# Recognition of a NUMOD4 domain-containing protein by a minibinder

A tryptophan lay on a strand at the heart of this site, offering a broad aromatic face amid arginine-rich surroundings. It belonged to the target, a NUMOD4 domain-containing protein from Microbacterium, and its partner was an acidic minibinder of 63 residues. All structures and binding outcomes described here were computed, not measured.

Target sequence: MTIRVYTEGNLTPETWMEAEEWRPVVGFESAYMVSSRGRVKSLTRTVHRIGRGPFPVLGRILKPWPSPHGYPLVNLSFNGRRRCYPVHVLVCEAWHGPRPPGMLARHLDDVPDHIWPENIAWGTPLDNAQDAIRNGRNVLLKRVECKRGHPYDDRNTYFDRRGHRRCRACAAQYFRERRARIKEERKERGS

Starting binder: REFESLEEAYEYMEDMAEELGMEDFFEEGMDAFFNFDDPDDDDMDPDEMLDYFESMLENFKNW

This is the structural model for those sequences.
Amino acid sequence: MTIRVYTEGNLTPETWMEAEEWRPVVGFESAYMVSSRGRVKSLTRTVHRIGRGPFPVLGRILKPWPSPHGYPLVNLSFNGRRRCYPVHVLVCEAWHGPRPPGMLARHLDDVPDHIWPENIAWGTPLDNAQDAIRNGRNVLLKRVECKRGHPYDDRNTYFDRRGHRRCRACAAQYFRERRARIKEERKERGS
Amino acid sequence: REFESLEEAYEYMEDMAEELGMEDFFEEGMDAFFNFDDPDDDDMDPDEMLDYFESMLENFKNW
């Protein structure tokens, strides 16, 4: 007899004993599944190549990447086209049904990486604003560091034409990497 | 818009991301695009890259 005890650092007290549940991603039911913990996986599938028999391609857990607002995104492929999708929207569709017109998927506790079905719901844009006020996030919460860990202090902060806070260190790194890519591409063509 | 190469499309998107103030988001998203874990197709064209960029814009705009 196998006894499964399931605990994770990102579970709430209400869900700490629950096993991770997986459901098909709506619109991608043959290719992807999303979990009650906000993980997304590709399914093991058969790929056909011209002149060869079918080959299995093993499914895997996808690596999410952050939106500017901290919401995890995943890239999904359908018919050879890749697009990025917010994981909490996928959870909301899988557990709560298709998006109603004019609604957004929202985090009830307003914490972007708390992606479990009981914390995610459809709501209006007004509901999102009221949640942020209720949770105290809308007024004073600013990130003290950029995604790469650089501080948003006076020396490292500038504001773009739209008023968005930017990191000088990330901009500098971006331009160095861009120049390096251009040099490498020229070197490859010249070789 | 039509482009002759992935490089040309990338530079267009890069310039647009700079104008829109989304350089960090663009960098992260293109890293994820090029390191995609589900390799059904090896060949990419500019239209695939632009379609992906459009999905990035949708996720940037709606927040």
């Amino acid at each position: 007899m196998t006894i499964r005890v399931y605990t994770e650092g990102n579970l709430t007290p209400e869900t700490w004993m629950e096993a991770e549940e997986w459901r098909p991603v709506v619109g991608f039911e043959s290719a992807y599944m999303v979990s009650s913990r906000g993980r997304v996986k590709s399914l093991t599938r058969t790929v056909h190549r011209i002149g060869r028999g079918p080959f299995p391609v093993l499914g895997r857990i996808l690596k999410p990447w952050p939106s500017p607002h901290g919401y995890p995104l995943v890239n999904l492929s359908f018919n050879g086209r890749r697009r990025c999708y917010p994981v909490h929207v996928l959870v909301c569709e899988a557990w709560h049904g298709p998006r109603p017109p004019g609604m957004l998927a929202r985090h009830l506790d307003d914490v972007p990486d708390h992606i479990w079905p009981e914390n995610i719901a459809w709501g209006t844009p007004l509901d999102n604003a009221q949640d942020a006020i209720r949770n105290g996030r809308n007024v004073l919460l600013k990130r003290v560091e950029c995604k790469r860990g650089h501080p948003y202090d006076d020396r490292n902060t500038y504001f773009d034409r739209r008023g968005h806070r930017r990191c000088r260190a990330c901009a500098a790194q971006y331009f160095r990497e861009r120049r390096a890519r251009i040099k490498e591409e020229r070197k490859e063509r010249g070789s | 818009r039509e482009f002759e190469s992935l490089e040309e499309a990338y530079e267009y998107m890069e310039d647009m991301a700079e104008e829109l103030g989304m350089e960090d988001f663009f960098e992260e998203g293109m890293d994820a695009f090029f390191n995609f874990d589900d390799p059904d197709d090896d060949d990419m064209d500019p239209d695939e890259m632009l379609d992906y960029f459009e999905s990035m814009l949708e996720n940037f705009k709606n927040w």

In the starting model, the binder's second and third helices met at that tryptophan, W65, while the loop between them reached the target's R45, R60 and R82. Each round applied one change to the incumbent, the best design so far, and was judged against it.

## The binder's first and second helices

In the first round, our model suggested that Y10Q hindered recognition of the target. Neither tyrosine nor glutamine held a steady target contact from this first-helix position, so direct contacts did not explain the loss. The pose shifted, and the ring may have helped support the binder's own fold.

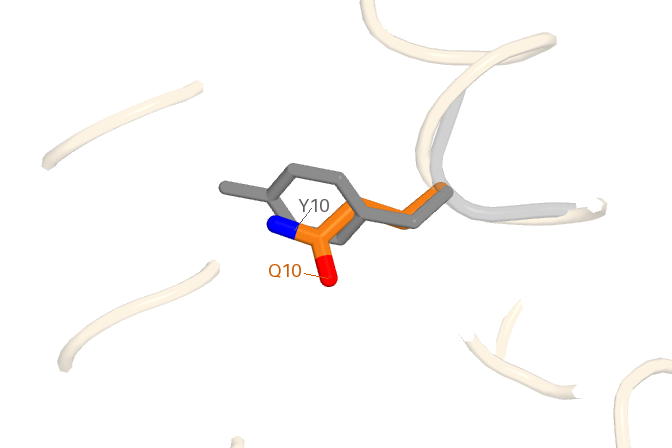
Y10Q, with no target residue near enough to draw; in the close-ups, old side chains are gray, new ones orange and target residues blue. Here and below, any dashes link polar atoms that lie close in one sampled model; the discussion ignores those that don't recur across predictions.

F25Y seemed neutral for predicted binding and was not kept. In the second helix, either ring rested against the target's W65, S67, P68 and L73. This largely nonpolar patch apparently accommodated the added hydroxyl without rewarding it.

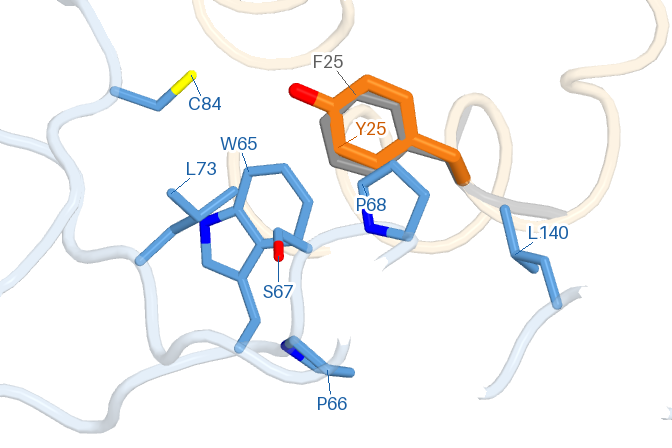
F25Y with the target's W65, S67, P68 and L73.

E27P sharply weakened predicted affinity. The glutamate had only grazed the target's K147, yet the proline variant could not be placed on the target with confidence. Proline lacks the amide hydrogen needed for helical hydrogen bonding, so the likely casualty was the second helix itself.

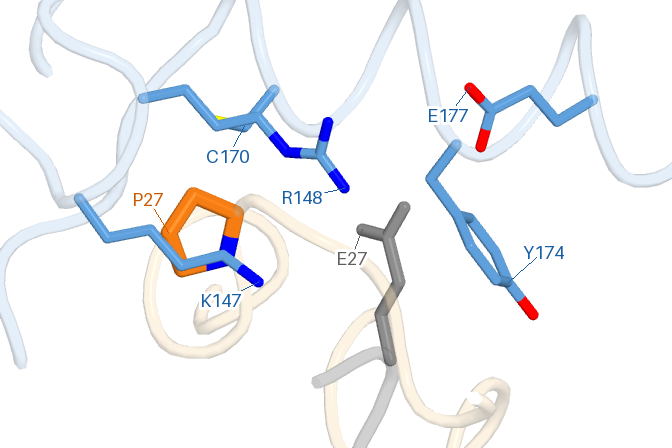
E27P, laid onto the earlier pose, with the target's K147, R148 and Y174.

## Around the target's N75 and W65

According to the prediction, F36M made the binder no better or worse at holding the target. The loop phenylalanine had lain against the target's N75, S77 and R82. In a shifted pose, methionine kept N75 and R82, suggesting that a flexible hydrophobic chain could stand in for the ring. The incumbent stayed.

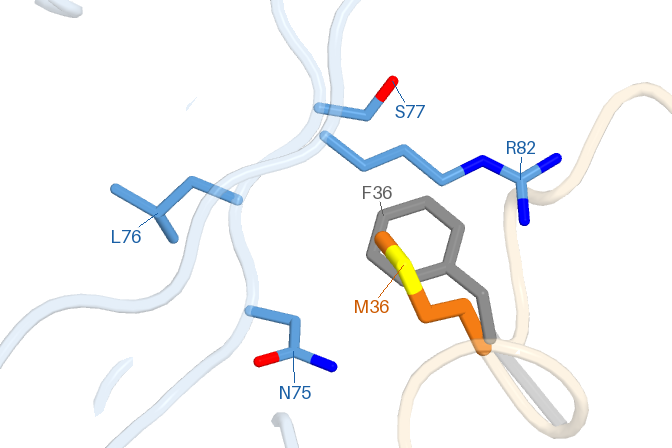
F36M with the target's N75, S77 and R82.

E28Q appeared inconsequential for modelled binding and was also set aside. This second-helix glutamate had touched the target's W65 and P66 and formed a salt bridge with K147. The pose moved and glutamine retained only W65, so the ion pair seemed dispensable.

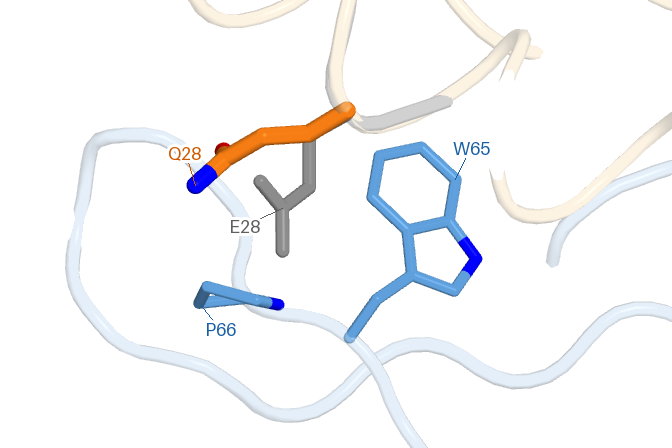
E28Q with the target's W65 and P66.

## The third helix against the target's strands

The model indicated that Y52M severely hindered recognition. Tyrosine had hydrogen-bonded to the target's N75 while packing against N75, R82 and R83. In the altered pose, methionine reached W65 and C84 and made a backbone hydrogen bond with R82, which the binder's D41 and M44 also touched. However, the bond to N75 disappeared, as did the salt bridge from the binder's D51 to R83. The new contacts apparently could not replace a rigid ring with a polar tip.

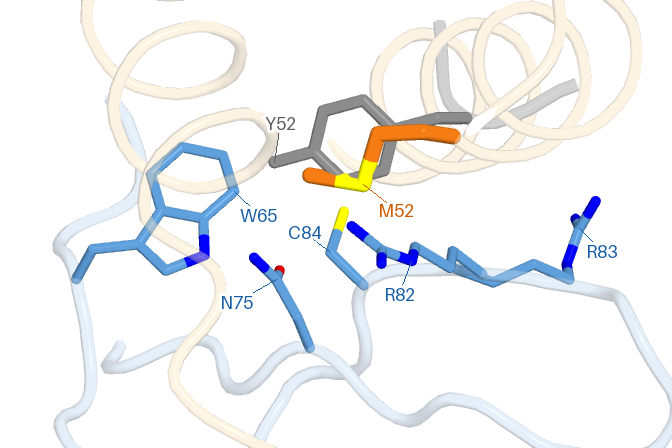
Y52M with the target's W65, N75, R82, R83 and C84.

S55D seemed to hurt predicted binding. Serine had nestled against the target's R83 and hydrogen-bonded to the backbone of C84. Aspartate kept both interactions and added a salt bridge to R83. As the pose shifted, the binder's D45 and E48 paired with the target's R81 and R82, but D51 lost its bonds to R83 and Y52 left R82. The new carboxylate may have competed with D51 for the same arginine.

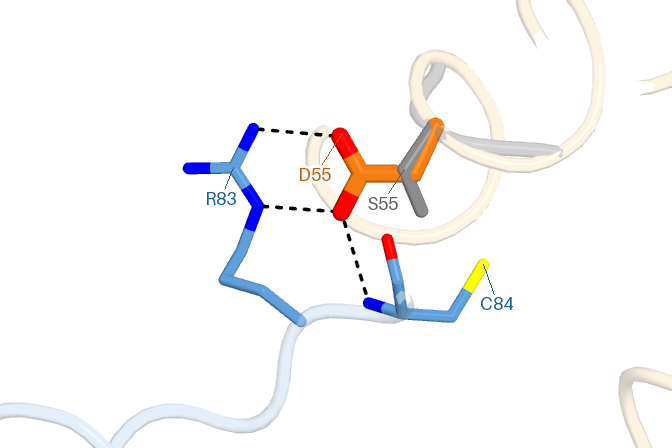
S55D with the target's R83 and C84.

## Polar contacts in the loop and third helix

D38L left predicted affinity about where it was and was not adopted. The loop aspartate had a hydrogen bond to the target's Y32 and a salt bridge to R45. Leucine instead leaned on V47, and in the shifted pose the binder's P39 met the target's F55. Nonpolar packing seemed to offset the lost polar interactions.

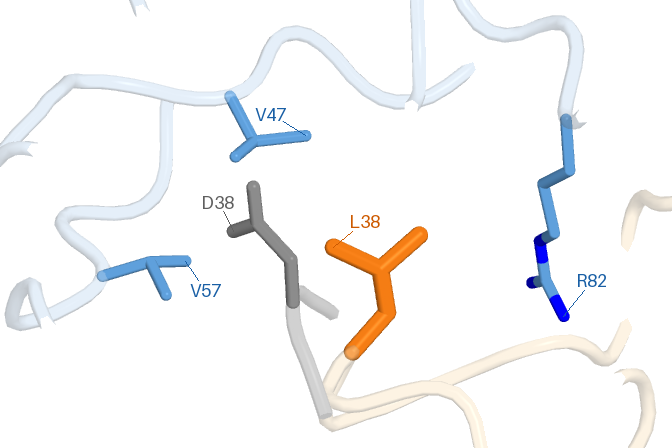
D38L with the target's V47, V57 and R82.

By the prediction, Y52F made the binder worse at holding the target. Phenylalanine preserved the packing on N75, R82 and R83 and added W65 and C84, but it had no hydroxyl to offer N75. The pose moved, and the binder's M56 lost touch with C84. Both replacements for Y52 thus forfeited the same hydrogen bond, and the smaller penalty with phenylalanine suggested that the ring also contributed.

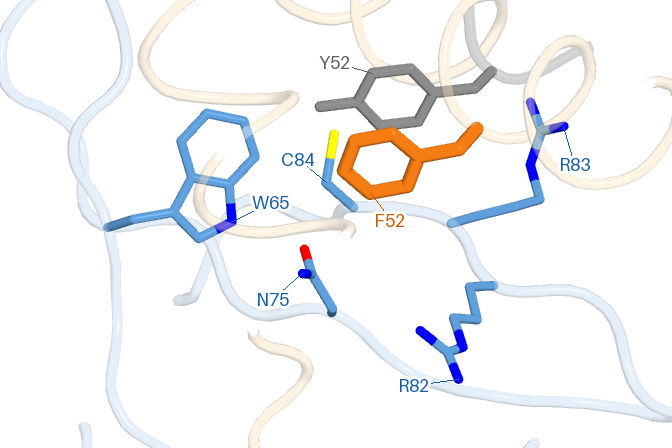
Y52F with the target's W65, N75, R82, R83 and C84.

## The binder's C terminus

W63Y appeared beneficial to modelled binding and gave a new incumbent. The terminal tryptophan had lain against the target's H69, Y71, P86 and H88. Tyrosine kept the last three, added V89, and used its backbone to hydrogen-bond to S67 and H69. With the shift in pose, the binder's N62 also reached the target's L104. The smaller ring may have let the chain end settle more closely into this pocket.

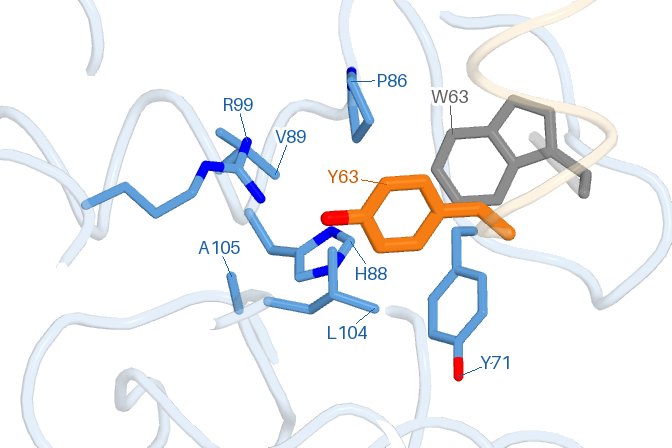
W63Y with the target's Y71, P86, H88, V89 and L104.

## Near the target's arginines

The model suggested that E48L enhanced recognition, and it joined W63Y in the incumbent. This third-helix glutamate had by then only brushed the target's G80, whereas leucine packed against R81 and R82. Arginine carries a nonpolar stem beneath its charged tip, which can suit a hydrophobic neighbour. The shifted pose also engaged the binder's first helix: E14 and E18 paired with the target's K147, and D15 met Y174. Those distant contacts may have supplied part of the gain.

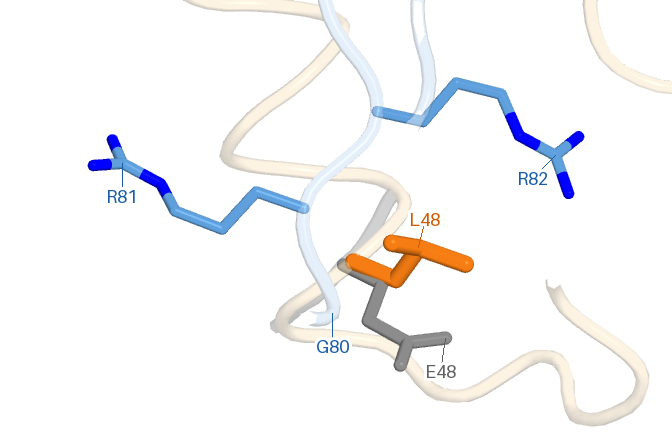
E48L with the target's G80, R81 and R82.

D43E seemed to make no difference to predicted binding and was not retained. Neither acid made a lasting target contact from this loop position, so lengthening the side chain apparently altered little.

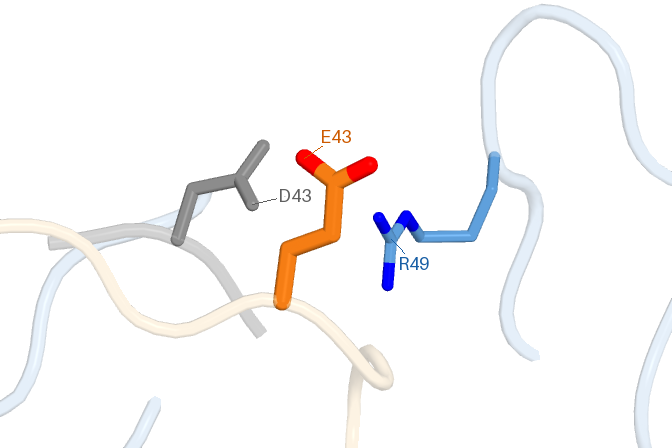
D43E with the target's R49.

## From the second helix into the acidic loop

A32M greatly weakened predicted affinity. Alanine had sat against the target's W65, with its backbone hydrogen-bonded to N75. The methionine variant yielded no reliable pose, probably because a space suited to a methyl group could not take the longer chain.

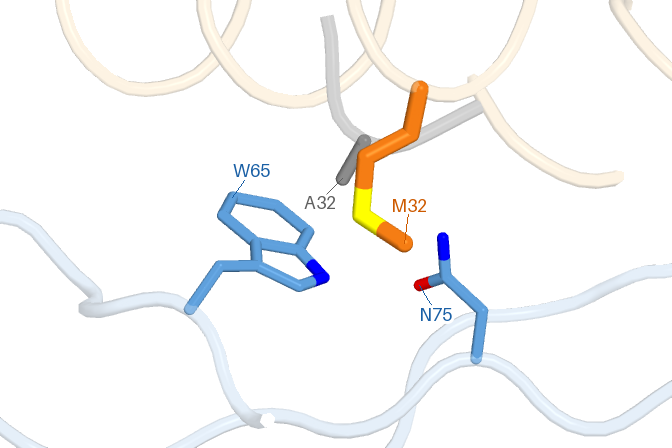
A32M, laid onto the earlier pose, with the target's W65 and N75.

According to the prediction, D37V left the binder far worse at holding the target. The loop aspartate had bonded through its backbone to the target's R60 and through its side chain to the backbone of K63. The variant's placement was too uncertain to read contacts from. Valine cannot make that side-chain bond, and its branching may also have disfavored the loop's shape.

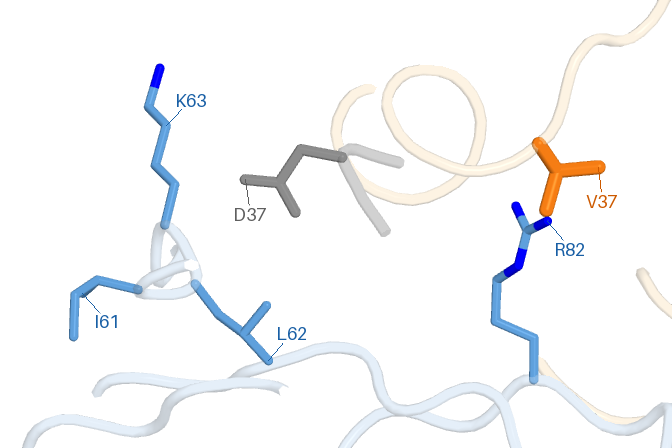
D37V, laid onto the earlier pose, with the target's L62, K63 and R82.

D41I appeared highly detrimental to modelled binding. Aspartate had formed a salt bridge with the target's R82, while isoleucine found no stable partner. In the shifted pose, the binder's F33 gained packing on N75 and Y52 a backbone bond with R82, but the first helix lost its contacts with K147 and Y174. The ion pair may have helped orient the whole binder.

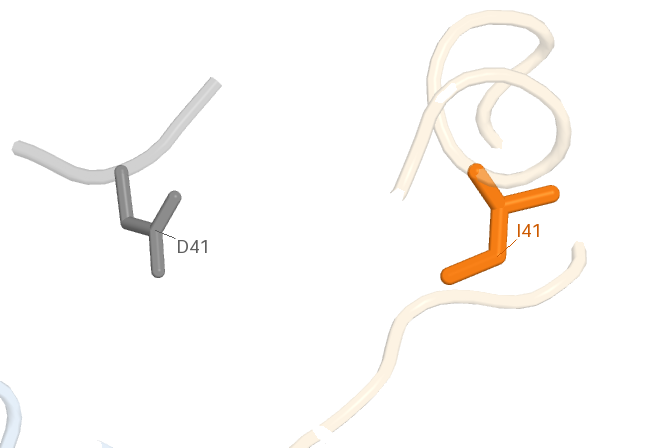
D41I, with no target residue near enough to draw.

## The interface as a whole

The best design carried E48L/W63Y. It ranked above the starting binder, and its interface was predicted with confidence.

Final binder: REFESLEEAYEYMEDMAEELGMEDFFEEGMDAFFNFDDPDDDDMDPDLMLDYFESMLENFKNY

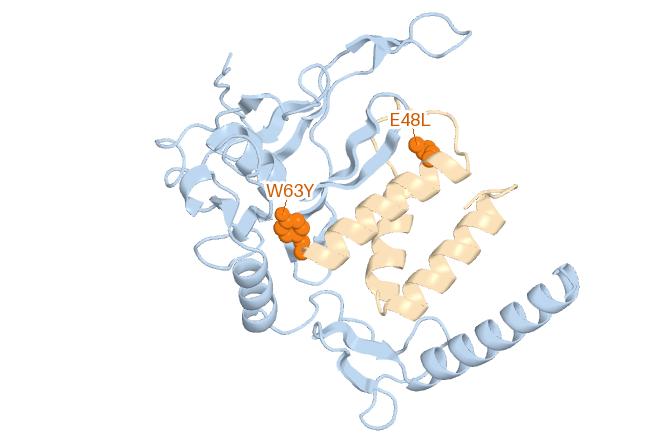
The final complex, with the target pale blue, the binder pale orange and the side chains that differ from the start as orange spheres.

The predictions favored a close fit around the target's W65 and N75: a small alanine at binder position 32, and a tyrosine at 52 to supply both a ring and a hydrogen bond. Either phenylalanine or tyrosine served at 25. At 63, tyrosine was preferred to tryptophan for the pocket formed by the target's Y71, P86, H88 and V89.

Along the target's basic surface, they favored aspartate at binder positions 37 and 41, serine at 55, and leucine at 48 against R81 and R82. Positions 28, 36, 38 and 43 tolerated the substitutions tried. The predictions argued against bulk at 32, proline in the second helix, branched hydrophobic residues at 37 or 41, and an extra acid at 55 beside D51. They also favored keeping the binder's Y10, although it held no steady contact with the target.